# A helical minibinder against a bacterial DUF3363 domain-containing protein

The binder covers a surface of this DUF3363 domain-containing protein where an exposed tryptophan and phenylalanine sit among arginines, with loops and short strands along one edge. All structures and binding outcomes here come from prediction, and none is measured.

Target: MRSDGATWLDRRLVHGETADLAPAGFGQQVREAMDQRREHHIEQRDATRNRDGRIFYRRNLLATLREREVARAGAEMAEGKALPFRAAKDGESVSGKFTGTVQITSGKFAIVEKAHEFTLVPWRPVIDRQLGREVMGVVQGGSVSWQLGRQRGLGL

Starting binder, 75 residues: QRRRRRRRMRRRLRKVFRKAENMDNKEALEYFFEEMDEIFNDIAQETDEDEEEIEEDFLEISDKEFKRLQKVLPQ

The two are predicted to dock like this:
Amino acid sequence: MRSDGATWLDRRLVHGETADLAPAGFGQQVREAMDQRREHHIEQRDATRNRDGRIFYRRNLLATLREREVARAGAEMAEGKALPFRAAKDGESVSGKFTGTVQITSGKFAIVEKAHEFTLVPWRPVIDRQLGREVMGVVQGGSVSWQLGRQRGLGL
Amino acid sequence: QRRRRRRRMRRRLRKVFRKAENMDNKEALEYFFEEMDEIFNDIAQETDEDEEEIEEDFLEISDKEFKRLQKVLPQ
């Protein structure tokens, strides 16, 4: 698997190897894939090989890979939509029309459109009922806290 | 619940491995990695449980099923 996103191989690399891989056959192919992925991260400056040959990965590698993949996907989609992509930041309020989803290596993302831009935010099952409708939520820790179908309590 | 999450992981992973058993090593490898990513993300996105705990369980269970696949595929 060659992906810009956060993959199962990356999760194994960051958490340390725990599985015994056979020296031949399928296990060898997985080991080779892990080696290629490791070297890829070094080339991208997301990892460093020290003097004794050990590999150190940047802090928050998985979140970084996810963020990069989302940005690339958003930029590509922006061409087809004739609408600029704007990345949603952690802690940011997101609102707009839920128009569809996109599946990428790092997960499923909801497309939220405004008049002049769109964003991609992590999908949750609860949002599916709101397709084509206005949604509101807050981006938190690689997820979204959605406030669906309710108006805020108005005293004023 | 961790128990319910782990049962879902194992069930989905076993489906993947049963299907991969009928593929050559190249097909099986590509299919396997794609499905691993999908299963993890689906389960992580369905719950608001701690992603690190989900990841630990996922790595443990997938490693066990992976060892089984290595035994049945041609060397």

The binder's second and third helices lie across target Trp8 and Phe26. Each design adds substitutions to the parent sequence, meaning the best binder so far.

## The periphery and the two edges

Were the binder to take on Arg5Leu + Glu49Asp, the predicted result would be improved binding. Neither position, in the first helix and the loop after the second, holds a steady target contact before or after. Binder Glu46 newly packs against target Pro125, but the contacts offer no clear explanation. Both substitutions enter the parent sequence.

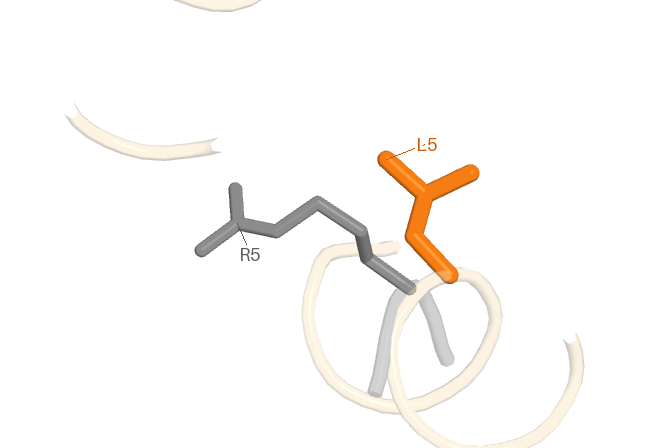
Arg5Leu, with no target residue near enough to draw; close-ups show old side chains gray, new ones orange and target residues blue. These views use one predicted model apiece and draw its polar contacts as dashes; the text goes by what most predictions agree on, which may be fewer bonds.

The short version for Thr47Ala + Gln70Asn: likely worse binding. Loop position 47 loses its backbone hydrogen bond to target Arg124. On the third helix, Asn70 keeps the bonds to the backbone of target Asp20 and Ala22 but trades packing on Phe26 for Ala22. Either substitution could be responsible.

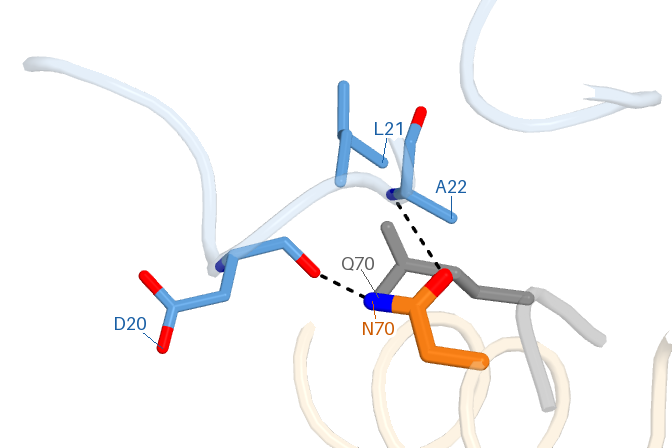
Gln70Asn near target Asp20, Leu21 and Ala22, with the old binder laid onto the new pose.

Set against the parent sequence, the Gln45Asn + Leu69Gln variant has inferior predicted binding. Gln45, on the second helix, hydrogen-bonds to the backbone of target Lys108 and Trp123, whereas the shorter Asn only rests against Trp123. On the third helix, Gln69 gives up leucine's contact with target Phe26.

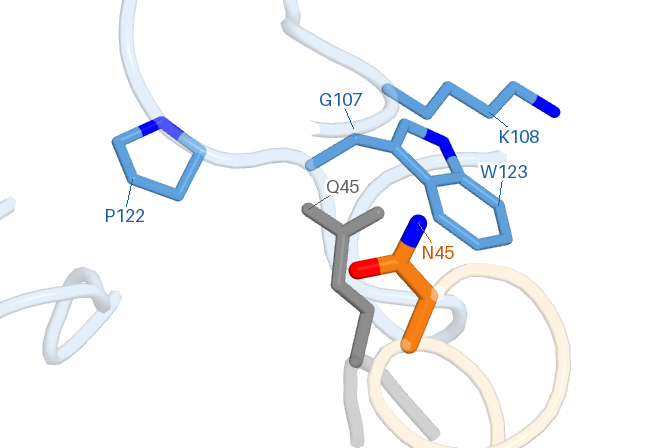
Gln45Asn near target Lys108 and Trp123.

Scoring Leu69Asn suggests essentially unchanged binding. This also removes the contact with target Phe26, so that contact looks dispensable, and suspicion for the previous loss shifts toward Gln45Asn. The parent sequence keeps Leu69.

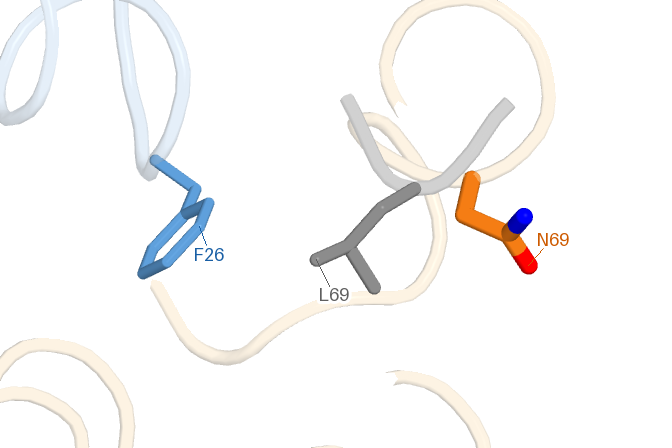
Leu69Asn near target Phe26.

It seems from the prediction that Gln45Ile + Glu46Val is strongly unfavorable to binding. Ile45 packs against target Trp123 and Pro125 but has no polar group to bond with the backbone, and neighboring Val46 only grazes Pro125. The lost hydrogen bonds are a plausible cause, though neither substitution is tested alone.

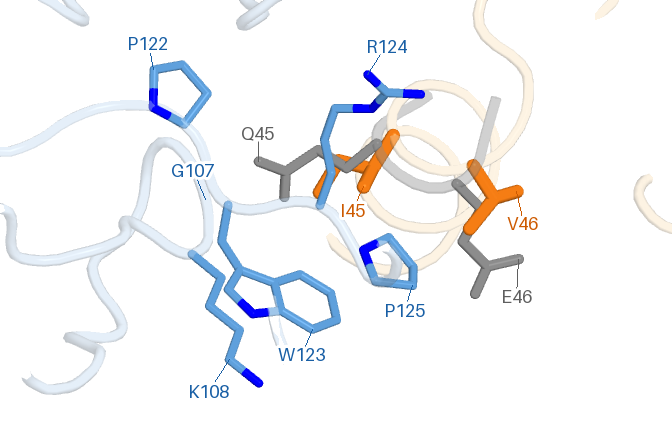
Gln45Ile + Glu46Val near target Lys108, Trp123 and Pro125.

## Around target Trp8 and the flanking loops

Giving the binder Phe58Trp would leave predicted binding about the same. Both rings pack against target Trp8 from the third helix, so there appears to be room for an indole but no reward for it. Phe58 stays.

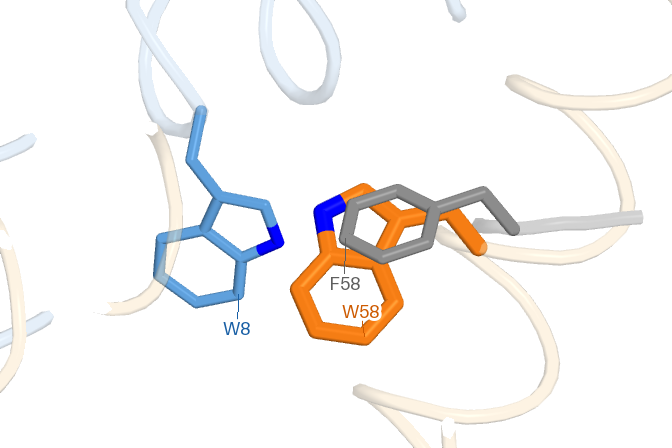
Phe58Trp beside target Trp8.

In brief for Gln45His + Gln75Tyr: likely far worse binding. His45 preserves the hydrogen bonds to the backbone of target Lys108 and Trp123. At the binder's C-terminus, Tyr75 loses a backbone-to-backbone bond with target Gly25 and merely brushes that loop. Either the terminal change is costly, or keeping those bonds at position 45 is not enough.

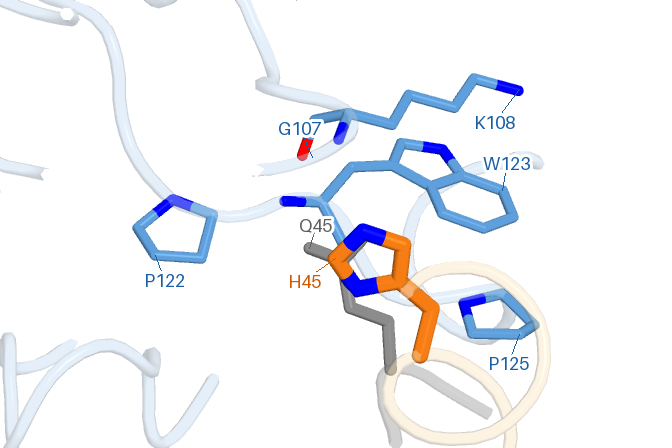
Gln45His near target Lys108 and Trp123.

The Asp37Ala variant is predicted to bind far more weakly than the parent sequence. Asp37, on the second helix, packs against target Thr7 and hydrogen-bonds to the backbone of Trp8, where a target helix begins. A carboxylate suits the free NH groups at a helix start. Alanine hardly reaches the site, and losing this cap probably explains the drop.

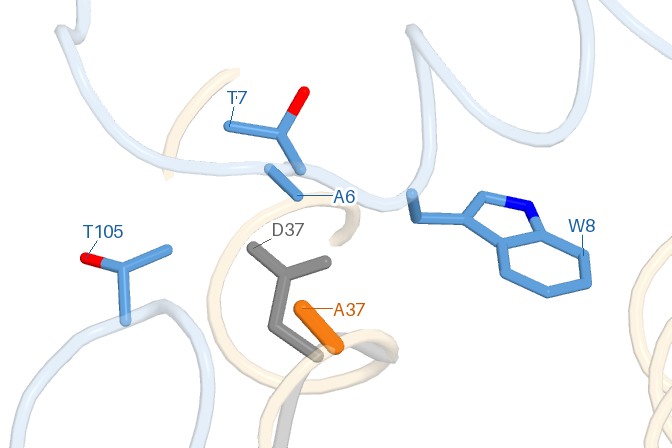
Asp37Ala near target Thr7, Trp8 and Thr105.

Evaluating Met36Phe points to poorer predicted binding. Both side chains pack on target Trp8 from the second helix, but with Phe36 present, binder Phe32 loses its own contact with that tryptophan. A rigid ring may fit this crowded spot less well than flexible methionine.

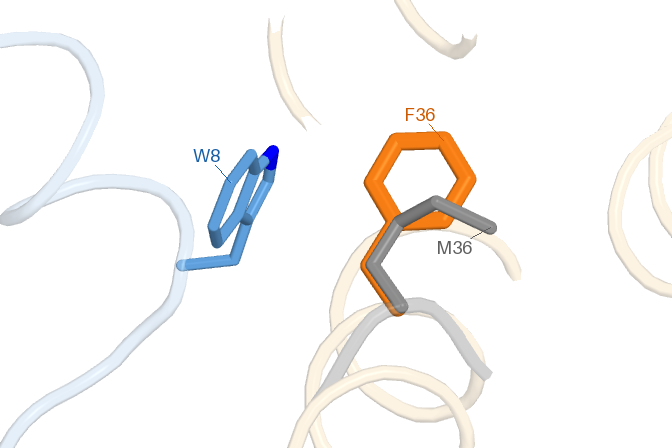
Met36Phe beside target Trp8.

## The target's Phe26 region and nearby helices

Placed in the parent sequence, Leu29Ala appears favorable to predicted binding. This second-helix position lets go of target Val30 while still touching Phe26 and Gln29. Binder Asn25 now packs on target Gly25 and hydrogen-bonds to the Phe26 backbone, so the smaller side chain may let the helix settle more snugly. Ala29 is carried forward.

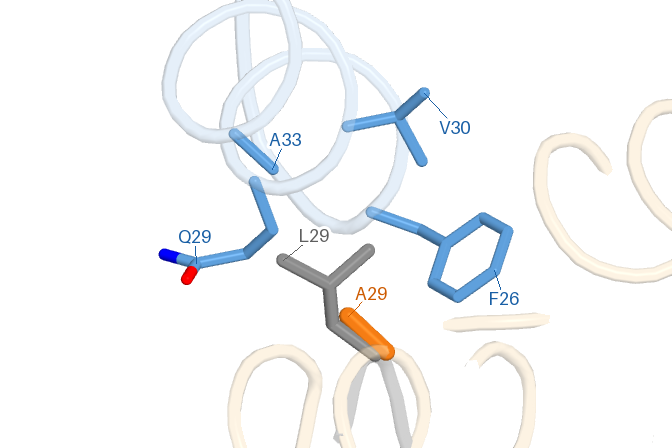
Leu29Ala near target Phe26, Gln29 and Val30.

Were the binder to adopt Phe33Leu + Glu55Val, no real change in binding would be expected. On the second helix, Leu33 keeps target Trp8 and Leu9 but loses Met1, Val30 and Ala33. On the third, Val55 still packs against target Arg11 without the salt bridge. The lost contacts seem expendable, unless opposing effects cancel. Neither substitution is kept.

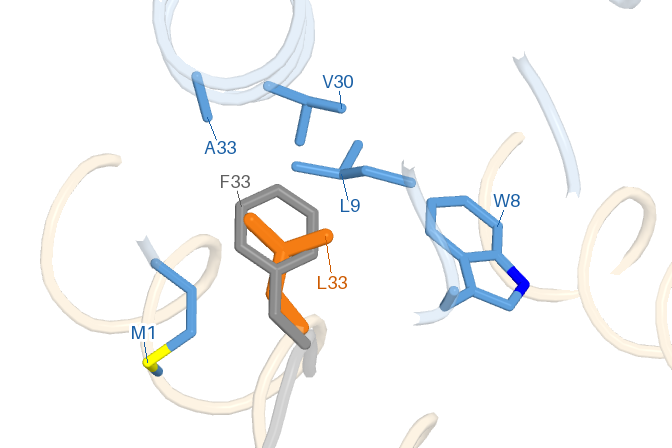
Phe33Leu near target Met1, Trp8, Leu9, Val30 and Ala33.

The short answer for Gln70Glu: likely no change. Glutamate retains the hydrogen bond to the backbone of target Ala22, while the bond to Asp20 and the packing on Leu21 disappear. This edge apparently tolerates a charge and a lighter grip. Gln70 remains.

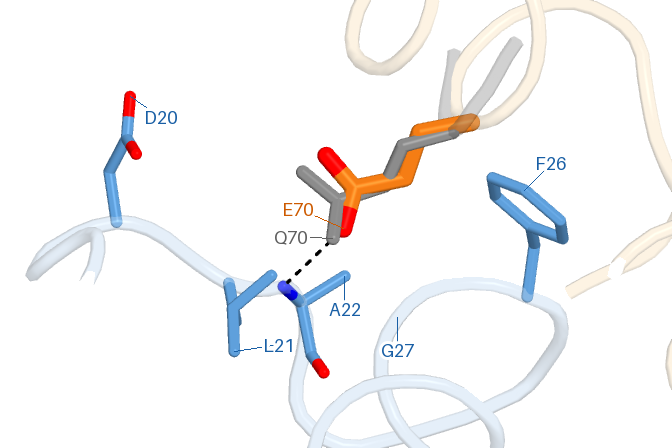
Gln70Glu near target Asp20, Leu21 and Ala22.

Compared with the parent sequence, the Leu69Lys + Leu73Met variant comes out weaker in predicted binding. Lys69 makes no steady contact with target Phe26, while Met73, in the binder's tail, still packs on it. Asn69 shed the same contact harmlessly in an earlier parent sequence, so lysine's charge or the methionine may be the cause.

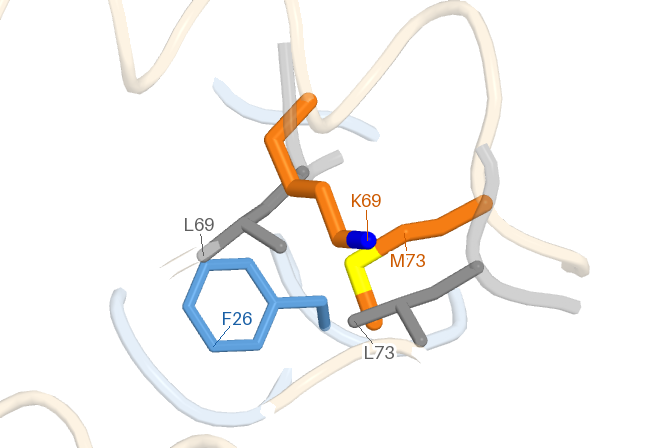
Leu69Lys + Leu73Met near target Phe26.

Scoring Asn25Phe suggests much poorer binding. The ring, early in the second helix, packs on target Gly25, Phe26 and Gln29 but cannot reproduce asparagine's hydrogen bond to the Phe26 backbone. A small polar group seems to suit this loop better than hydrophobic bulk.

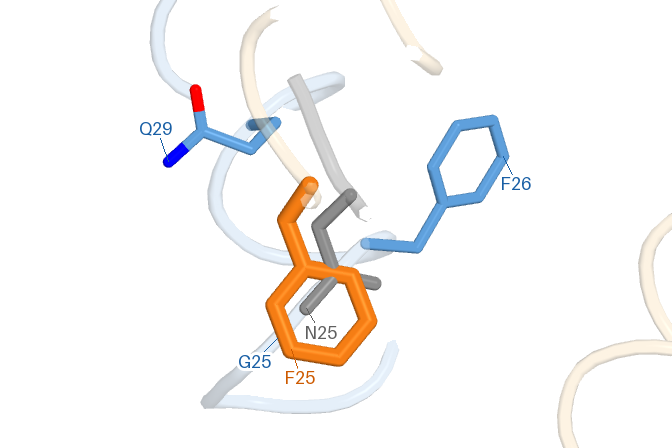
Asn25Phe near target Gly25, Phe26 and Gln29.

## The target's first helix and the space between Trp8 and Phe26

In the model, Leu59Phe looks unfavorable to binding. From the third helix, Leu59 nestles among target Trp8, Arg11, Arg12 and His15. Phenylalanine keeps Arg12 and His15 and reaches Glu17, but leaves Trp8 and Arg11, which suggests the ring fits poorly in the leucine's niche.

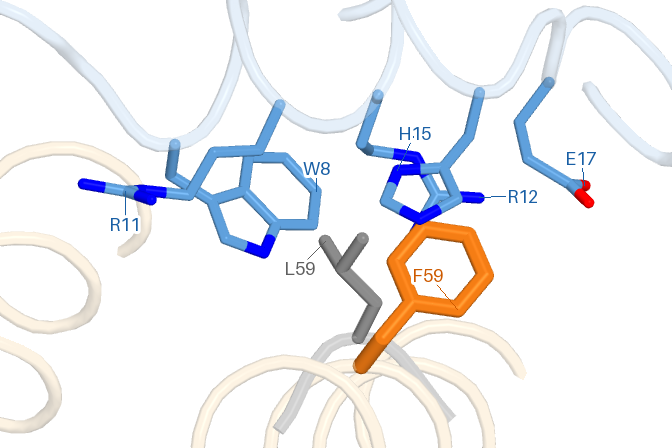
Leu59Phe near target Trp8, Arg11, Arg12, His15 and Glu17.

Introducing Asp37Asn would bring a predicted loss of binding. The amide keeps the hydrogen bond to the backbone of target Trp8 and adds one to that of Thr105. Since the loss is milder than with alanine, both the bond and the negative charge probably matter at this helix start.

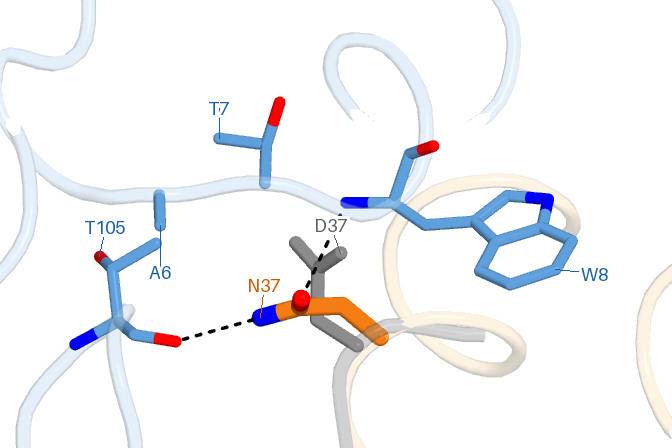
Asp37Asn near target Thr7, Trp8 and Thr105.

The upshot for Lys26Thr + Phe66Tyr: likely no change. On the second helix, Thr26 all but loses lysine's contact with target Gln29. On the third, Tyr66 keeps target Leu21 and Phe26, adds Trp8 and hydrogen-bonds to Thr18. The effects may offset each other or both be small, and the pair is dropped.

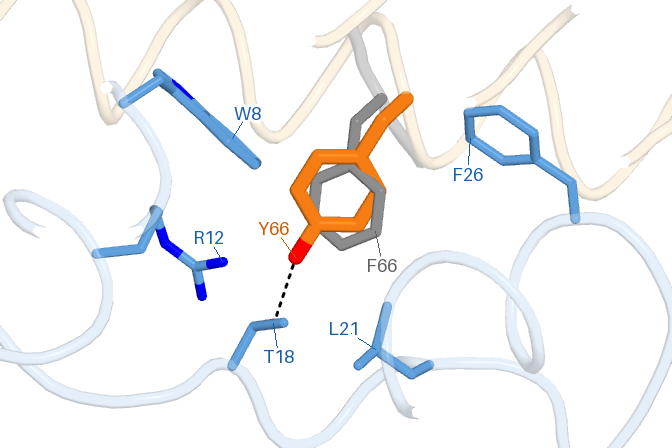
Phe66Tyr near target Trp8, Thr18, Leu21 and Phe26.

The Glu55Met variant is about level with the parent sequence in predicted binding. Methionine replaces the salt bridge to target Arg11 with packing along Arg11, His15 and Leu62. As with valine, nonpolar contact seems an adequate substitute for the charge. Glu55 is retained.

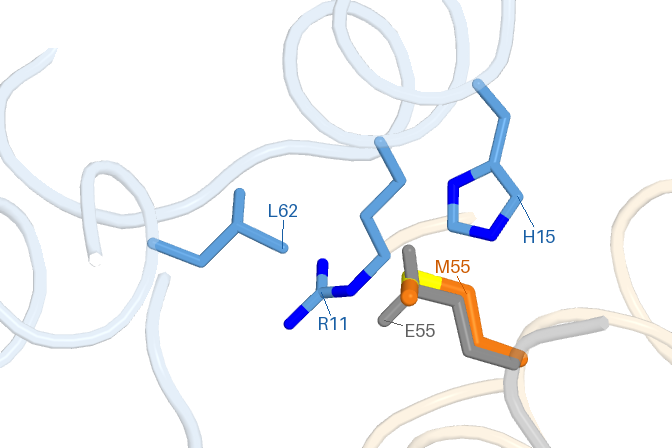
Glu55Met near target Arg11, His15 and Leu62.

Assessing Phe66Leu suggests better predicted binding. Phenylalanine packs on target Leu21 and Phe26, whereas leucine spans Trp8 and Phe26. Tyrosine also reached Trp8 without a net gain, so leucine's compact shape may matter more than that contact itself. Leu66 is kept.

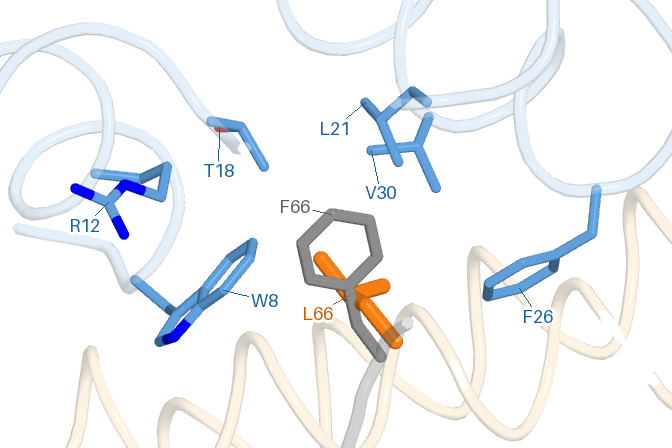
Phe66Leu near target Trp8, Leu21 and Phe26.

## The whole interface

The best design carries Arg5Leu + Leu29Ala + Glu49Asp + Phe66Leu. Its modelled interface is confident, and its predicted binding is far better than the starting binder's.

Final binder: QRRRLRRRMRRRLRKVFRKAENMDNKEAAEYFFEEMDEIFNDIAQETDDDEEEIEEDFLEISDKELKRLQKVLPQ

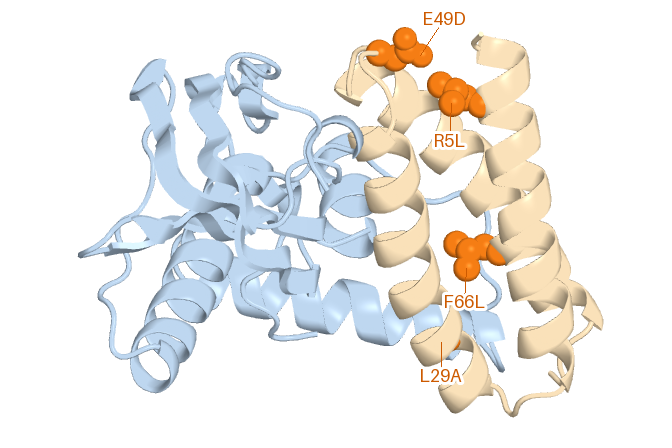
The final complex, with the target pale blue, the binder pale orange and side chains that differ from the start as orange spheres.

The predictions favor a well-fitted hydrophobic surface over target Trp8 and Phe26, with alanine at binder position 29, methionine at 36, and leucine at 59 and 66. Phenylalanine does worse at 36, 59 and 66, so extra bulk there is best avoided.

They also favor polar side chains that bond to exposed target backbone, above all binder Asp37 at the start of the Trp8 helix and Asn25 at the Phe26 loop. Avoid removing the charge at 37 or placing a large hydrophobe at 25. Gln45 is worth keeping too, though its replacements all come paired with other substitutions.

Binder Glu51 and Asp63 form salt bridges with the target's arginines, but their contribution is untested. The modelled interface is more forgiving elsewhere, accepting methionine at 55, tryptophan at 58, asparagine at 69 and glutamate at 70.